Sequence edits in a minibinder against a bacterial Nudix hydrolase domain

The target was a bacterial Nudix hydrolase domain-containing protein.

Target sequence: MAEQADGRRFGAYGMVLAPEGIVFIEKPGKGRGLEFPGGHGEPEDDSLEECFERELNEETGVHVAPENMRLIDKPRVLPTHTSGIFLAQIARLPKTLKKQNEDEAGRVTEIVHVLTLKKVRSMRSRIFPPHLRYLDMALKMLDLSKFEKN

Starting binder sequence: MSELVEEAEDVFMYFFDSQEDYRRFESFFDGVEMTVDGVERALRRWAREFSRGDPEKRREMEQLIDEFIGQLR

Computed backbone of the complex, before any changes:
């Protein structure tokens, strides 16, 4: 796990929701299944938001500014570790959306999946369970906002 | 699932490389008393197994357990 200069570690992931669907990452050779984009902090990241912004763009080509992110639940803040999972609703996926990433040897390291809600429901068992829990929480948050419009 | 176990999952999921790792992590809480002490014992047993053969990883995990449990007291 990468550390900040002061020994701290960040972990940031996020659910990107667009009209086209929800963005997931698959890492071939890892048995986690489908997961939210994200990862560990780098020395230049000053916050969870900046960590997620960088990881999301590197993995998918999607850019979301920190002010357009919303924590799904409270972050986990410990003396040497801070982590959180965001919701980012966007108007549309970019034309530059990546399909996959490769390492220097040309091996695929990440595959980008965009799943409609219908597809997500049929594939729940393939989603990394902690991220599936956060997905369900995020959908509940969105339902509550529809309720409040009356 | 206990709120304590869910909080632990949020902290430690970064060590998981597979769904099997997740299931194994969860299995250490089977039959465990849902108190800070019970959760701590389960976490330390899990960390010992998960970091077997890797003293640096063990030290990192035990430090994180100390921090997590310390905030609960």
């Amino acid at each position: 796990m990468a550390e900040q200069a002061d020994g701290r570690r960040f972990g940031a992931y996020g659910m990107v929701l667009a009209p086209e669907g929800i963005v997931f990452i698959e890492k071939p050779g890892k048995g986690r299944g489908l997961e939210f984009p994200g990862g560990h902090g780098e020395p230049e990241d000053d916050s969870l938001e900046e960590c997620f912004e960088r990881e999301l763009n590197e993995e998918t080509g999607v850019h979301v500014a920190p002010e357009n992110m919303r924590l799904i639940d409270k972050p986990r803040v410990l003396p040497t570790h801070t982590s959180g999972i965001f919701l980012a609703q966007i108007a549309r996926l970019p034309k530059t959306l990546k399909k996959q990433n490769e390492d220097e040897a040309g091996r695929v390291t990440e595959i980008v999946h965009v799943l409609t809600l219908k597809k997500v429901r049929s594939m729940r068992s393939r989603i990394f369970p902690p991220h599936l829990r956060y997905l369900d929480m995020a959908l509940k948050m969105l339902d509550l906002s529809k309720f409040e419009k009356n | 699932m206990s709120e304590l176990v869910e909080e632990a999952e949020d902290v430690f999921m970064y060590f998981f490389d597979s769904q099997e790792d997740y299931r194994r992590f969860e299995s250490f809480f089977d039959g465990v008393e849902m108190t800070v002490d019970g959760v701590e014992r389960a976490l330390r047993r899990w960390a010992r197994e998960f970091s077997r053969g890797d003293p640096e990883k063990r030290r990192e995990m035990e430090q994180l357990i100390d921090e997590f449990i310390g905030q609960l007291r």

All structures and all effects of sequence changes were inferred by computation, and none was measured.

Design 1. The edit was Y to L at position 14, in the binder's first helix, where the tyrosine lay against the target's M1, H40 and H81. The edit was predicted to be affinity-neutral, and the starting design remained the incumbent. The leucine touched only H81, while the binder's E60 lost its salt bridge to the target's R9 and its L64 left H81. A smaller nonpolar side chain that still reached H81 apparently sufficed in this background.

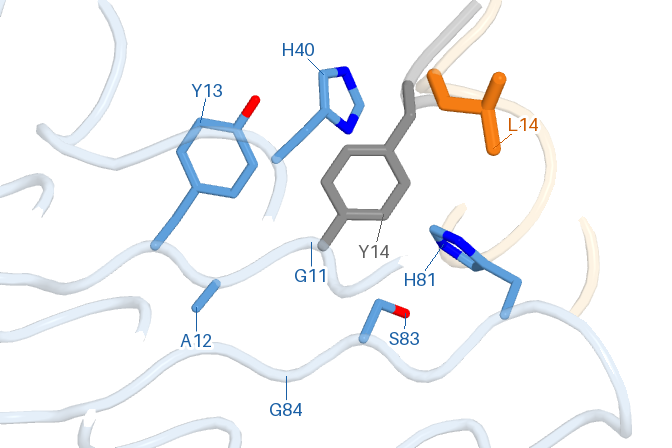
Y to L at binder position 14 near the target's Y13, H40 and H81, with the old side chain in gray, the new one in orange and target residues in blue. The close-ups each come from a single predicted structure, whose polar contacts are dashed; the discussion ignores those that don't recur across predictions.

Design 2. The edit was F to L at position 68, in the fourth helix, where the phenylalanine only grazed the target's L78. Computationally, this binder bound far more favorably than the incumbent and replaced it. The leucine also only grazed L78, so local contacts did not explain the gain. Elsewhere, the binder's E7 formed a salt bridge with the target's K74, and its E9 and V11 met P130 and H81, respectively. Removing the bulky ring may have let the helices settle better against the target.

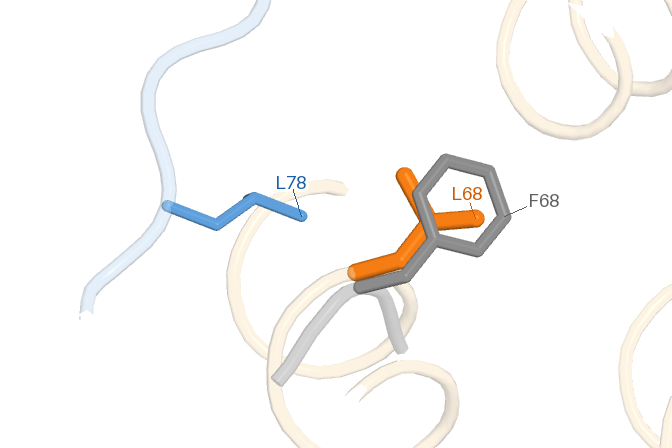
F to L at binder position 68, with the target's L78.

Design 3. The edit was F to M at position 16, in the loop after the first helix. The phenylalanine rested on the target's F128, and its backbone hydrogen-bonded to R32. The edit appeared to have no effect on predicted binding, and the incumbent stayed. Methionine kept both interactions, suggesting that F128 needed a nonpolar partner but not necessarily an aromatic one.

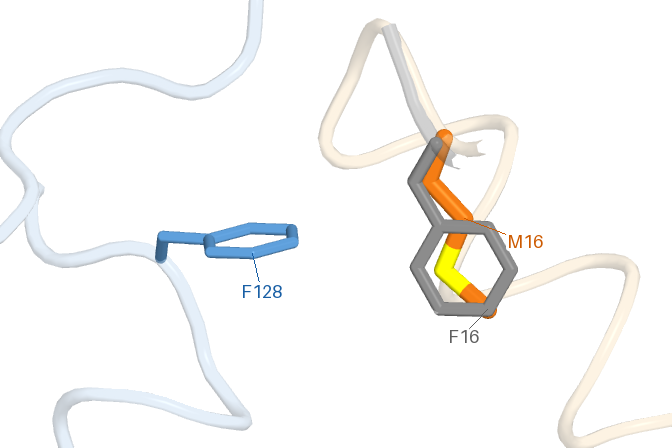
F to M at binder position 16, with the target's F128.

Design 4. Four edits were made in the first helix: E to R at position 6, E to N at 9, D to L at 10 and Y to H at 14. E6 had touched the target's R133, and E9 had paired with R133 and touched P130. D10 had formed salt bridges with R76 and R133 and a hydrogen bond with Y134, while Y14 now lay among G11, Y13, H40, H81 and S83. The binder was predicted to be far looser than the incumbent and was set aside.

The new R6 paired with the target's D73 but sat close to the like charge of R133. N9 and L10 made no salt bridges, although L10 found new packing, and H14 touched only H40. Stripping three acids from beside the target's arginines was a plausible cause, but no edit was isolated.

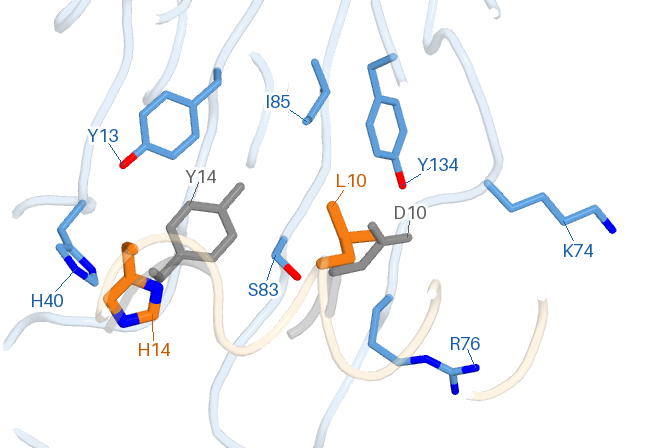
D to L at binder position 10 and Y to H at 14, with target residues including H40, R76, S83 and Y134.

Design 5. The edit was Y to N at position 14, replacing the ring that lay among the target's G11, Y13, H40, H81 and S83. Predicted binding suffered, and the edit was dropped. Asparagine hydrogen-bonded to Y13 and H40 but no longer reached the other three, and the binder's V11 also lost H81. Since leucine had been tolerated in the starting design, nonpolar contact with H81 probably mattered more than added hydrogen bonds.

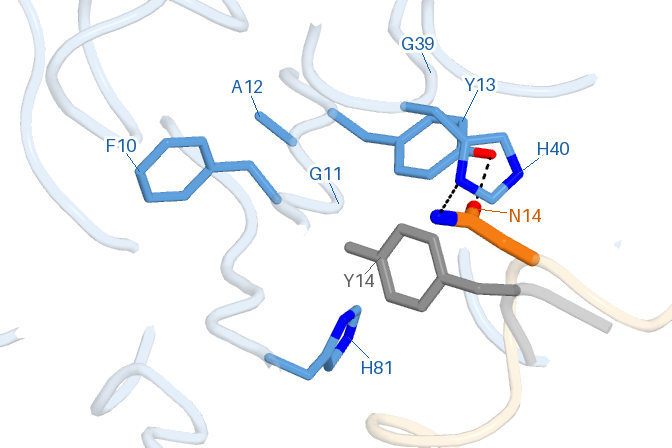
Y to N at binder position 14, with target residues including Y13, H40 and H81.

Design 6. The edits were E to Y at position 7, D to E at 10, V to K at 11 and Y to H at 14. E7 had paired with the target's K74 and R76, and D10 with R76 and R133. V11 had touched R76, L78 and H81, and Y14 had occupied the site by H40. The set was expected to weaken binding greatly and was not kept. No reliable bound structure emerged, so new contacts could not be read. Trading an acid for a ring and adding a lysine near R76 may have spoiled the charge match.

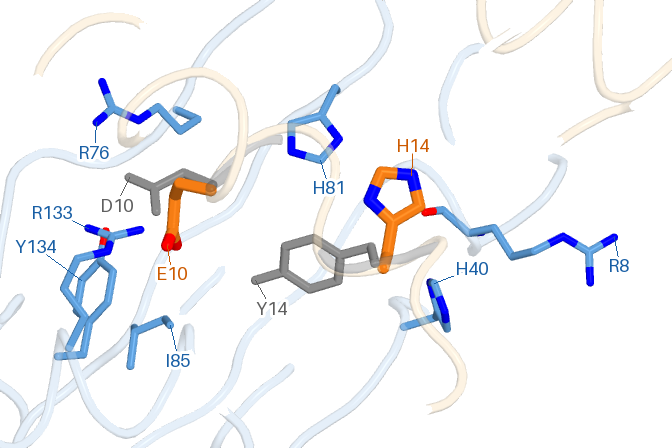
D to E at binder position 10 and Y to H at 14, overlaid on the incumbent's pose near the target's H40, R76, H81 and R133.

Design 7. The edit was Q to K at position 71, near the end of the fourth helix. The glutamine hydrogen-bonded to the backbone of the target's V77 and lay against L78. The prediction marked the edit as strongly affinity-reducing, and the incumbent stood. Lysine kept the hydrogen bond but left L78, and the binder's V11 lost H81. These modest changes did not fully explain so large an effect, though a positive charge may have been ill suited to the strand carrying the target's R76.

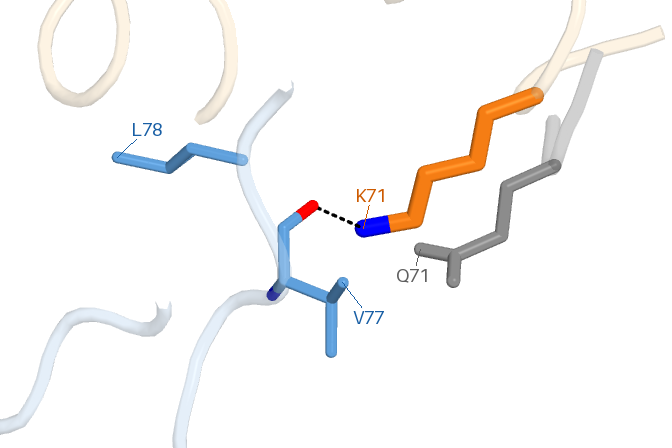
Q to K at binder position 71, with the target's V77 and L78.

Design 8. The edits were E to D at position 6, Y to F at 14, S to V at 18 and E to D at 60. E6 had touched the target's R133, Y14 the site around H40 and H81, and S18 the loop residue G31, while E60 had paired with R9. In the computation, this binder compared very unfavorably with the incumbent and was discarded. Its placement on the target was uncertain. Shorter acids, a missing tyrosine hydroxyl or a branched loop residue could each have contributed, but their effects could not be separated.

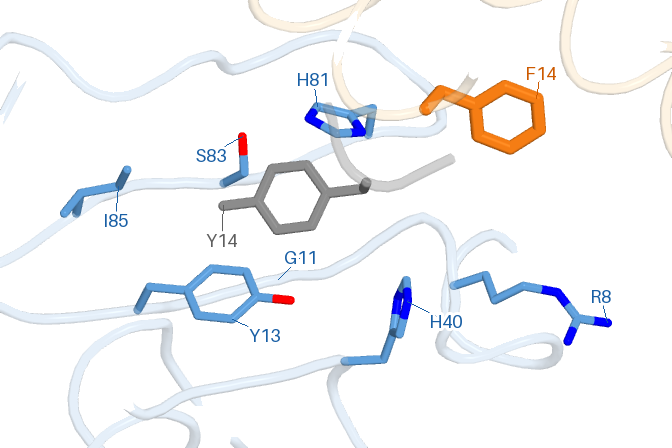
Y to F at binder position 14, superposed on the incumbent's pose, with target residues including Y13, H40, H81 and S83.

Design 9. The edits were Y to F at position 14, F to W at 16, Q to Y at 19 and L to Q at 64. Y14 and L64 had both touched the target's H81, and F16 had rested on F128. Q19, in the second helix, had hydrogen-bonded to the backbones of G31 and R32 and touched R32 and P129. Together the edits appeared to impair modelled binding severely, and none was retained. No dependable pose was found. Larger rings may have crowded the target's loops, or the polar Q64 may have suited H81 poorly.

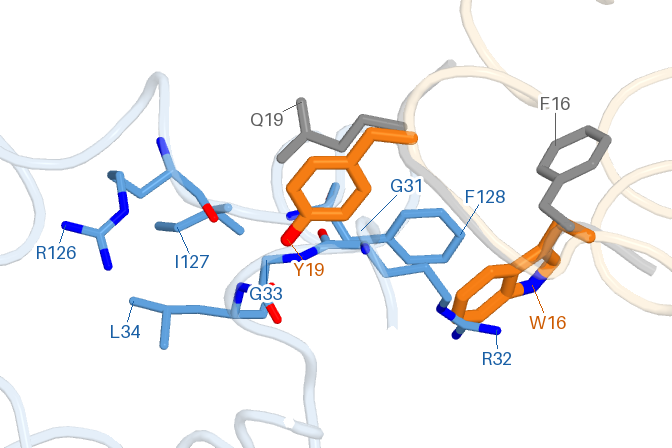
Q to Y at binder position 19 and F to W at 16, laid onto the incumbent's pose beside the target's G31, R32, I127 and F128.

Design 10. The edits were Y to H at position 14, Q to F at 19, L to V at 64 and E to M at 67. Y14 and L64 had met the target's H81, and Q19 had bonded to the loop at G31 and R32. E67 had lain along L78, P79 and T80, making hydrogen bonds to T80. The computed outcome was a binder much looser than the incumbent, which was kept. The bound arrangement was again unresolved. Methionine could not have reproduced the glutamate's hydrogen bonding, but that was only one possible cause among four.

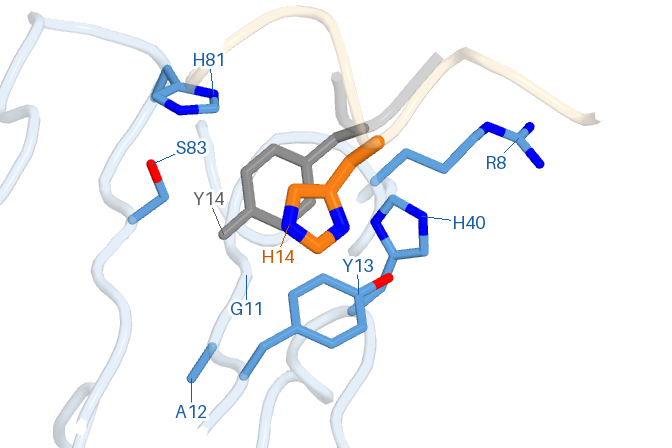
Y to H at binder position 14, overlaid on the incumbent's pose near the target's Y13, H40, H81 and S83.

Design 11. The edit was L to E at position 64, in the fourth helix, where the leucine lay against the target's H81. Binding suffered greatly in the prediction, and the edit was rejected. This single change left no trustworthy pose. Placing a carboxylate in a nonpolar contact probably carried a cost in lost hydration that nothing nearby repaid.

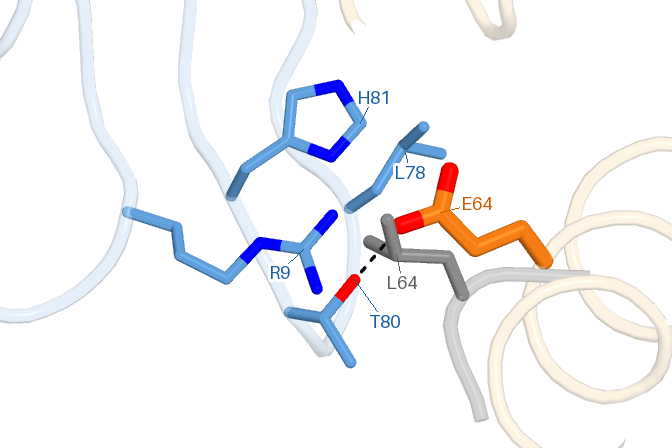
L to E at binder position 64, with the target's R9, L78, T80 and H81.

Design 12. The edit was V to L at position 11, where the valine sat against the target's R76, L78 and H81. It was expected to weaken binding sharply, so the incumbent remained. Leucine kept L78 and H81 but lost R76. The binder's E7 lost its bridge to K74 and its Q19 a hydrogen bond to R32, while its M13 and E60 found new partners in Y13 and R8. Such scattered changes suggested that the longer side chain had shifted the binder on the target.

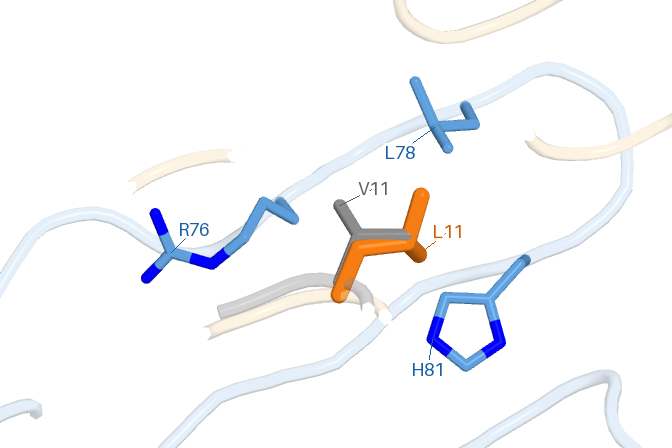
V to L at binder position 11, with the target's R76, L78 and H81.

Design 13. The edit was E to R at position 7, where the glutamate formed salt bridges with the target's K74 and R76. The edit was classed as affinity-reducing in the prediction and was not carried forward. Both bridges disappeared, and the arginine stood close to R76. Repulsion between the two positive side chains was a likely cause.

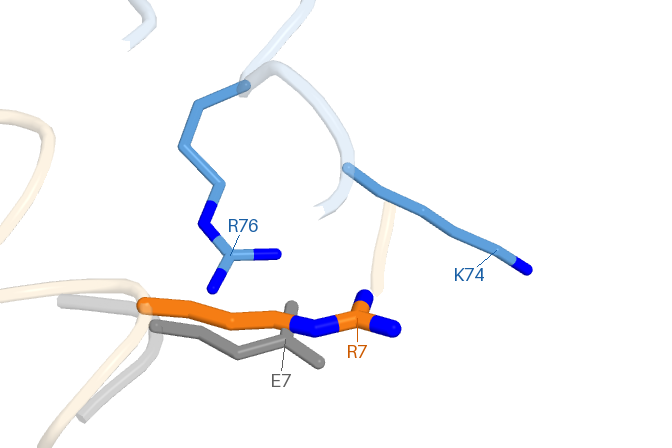
E to R at binder position 7, with the target's K74 and R76.

Design 14. The edit was D to F at position 10. The aspartate bridged the target's R76 and R133 and hydrogen-bonded to Y134, although it also lay near the like-charged D73. Computationally, the binder bound far less favorably than the incumbent, which stayed. The ring lay against R76, S83, G84, I85 and Y134, and the binder's E6 paired with R133. This wider packing apparently could not replace an acid held between two arginines, in keeping with the leucine of design 4.

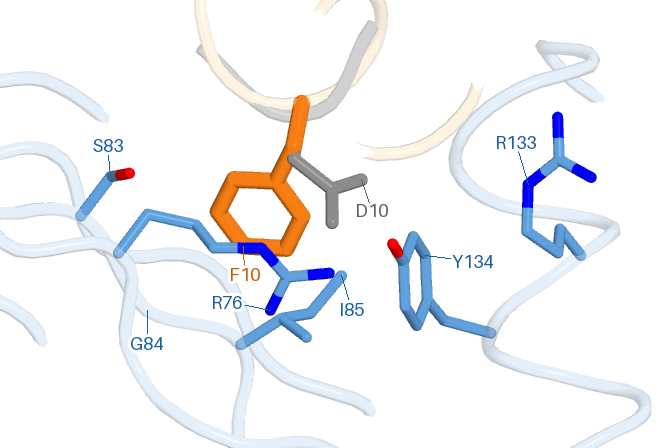
D to F at binder position 10, with target residues including R76, I85, R133 and Y134.

Design 15. The edit was E to Q at position 9, where the glutamate touched the target's P130 and paired with R133. It appeared to impair predicted binding and was dropped. Glutamine kept P130 and hydrogen-bonded to R133, while the binder's V11 and Q71 lost H81 and L78, respectively. Because the two side chains were nearly alike in shape, the missing charge was the probable reason.

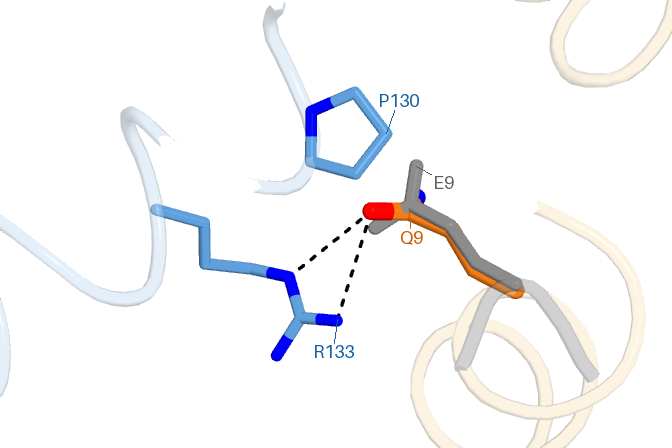
E to Q at binder position 9, with the target's P130 and R133.

Design 16. The edits were E to I at position 6, E to Q at 7, F to M at 16 and Q to H at 19. E6 had touched the target's R133, E7 had paired with K74 and R76, F16 had rested on F128, and Q19 had engaged G31, R32 and P129. The binder was predicted to be tighter than the incumbent and took its place with all four edits.

H19 kept the glutamine's contacts, added a hydrogen bond to the backbone of the target's I127, and lay against R126 and F128. I6 made only glancing contact, and M16 behaved as in design 3. Q7 touched R76 without a salt bridge, but the binder's E3 now paired with that arginine. The binder also gained contacts from M13 to R32 and from L68 to L78, while its D17 lost a bridge to K30. The histidine's fit between two target loops was a plausible source of the gain, although only the methionine had been tried alone, without effect.

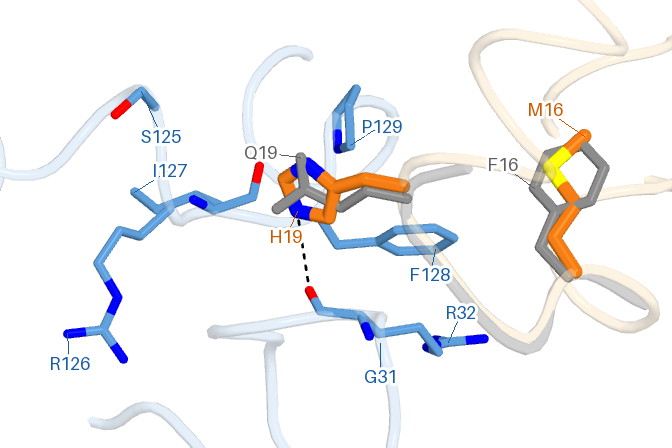
Q to H at binder position 19 and F to M at 16, with target residues including G31, R32, R126, I127 and F128.

Design 17. The edit was E to G at position 56, a fourth-helix site with no lasting target contact. Predicted binding was essentially unaffected, and the incumbent was retained. Glycine made no lasting contact either, and only a few contacts shifted elsewhere. The position probably lay outside the interface.

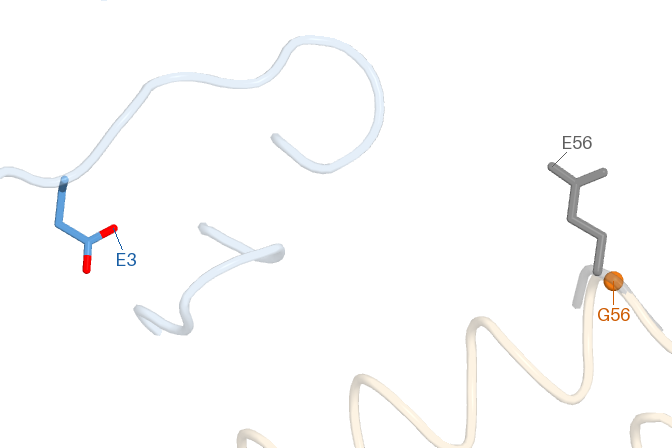
E to G at binder position 56, with the target's E3.

Design 16 was the best overall, with a confidently modelled interface and predicted binding far better than at the start. It carried L68 from design 2 together with I6, Q7, M16 and H19.

Final binder sequence: MSELVIQAEDVFMYFMDSHEDYRRFESFFDGVEMTVDGVERALRRWAREFSRGDPEKRREMEQLIDELIGQLR

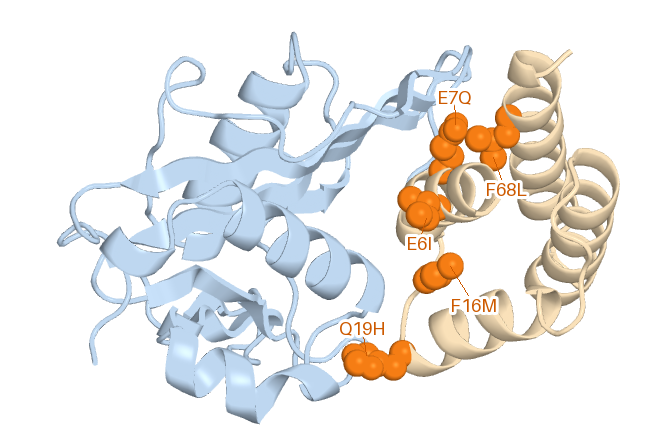
The final complex, with the target in pale blue, the binder in pale orange and the side chains that differ from the start as orange spheres.

Against this target, the predictions favored acids at binder positions 9 and 10, facing the target's R133 and, for D10, also R76 and Y134. They disfavored a neutral amide at 9 and nonpolar side chains at 10. Position 7 accepted glutamate, or glutamine in a design where the binder's E3 paired with R76, but arginine there and lysine at 71 were disfavored.

Around the target's L78 and H81, the predictions favored nonpolar side chains of the proper size: valine over leucine at binder position 11, leucine over phenylalanine at 68, and leucine over glutamate at 64. Position 14 favored tyrosine over the small, polar asparagine, with leucine tolerated in the starting design. The binder's E60 and E67 held the target's R9 and T80 in the final model, though neither was edited alone.

At the target's loops around R32 and F128, the predictions accepted phenylalanine or methionine at binder position 16. They favored the combination containing histidine at 19, whereas tyrosine or phenylalanine there appeared only in combinations predicted to bind far more weakly.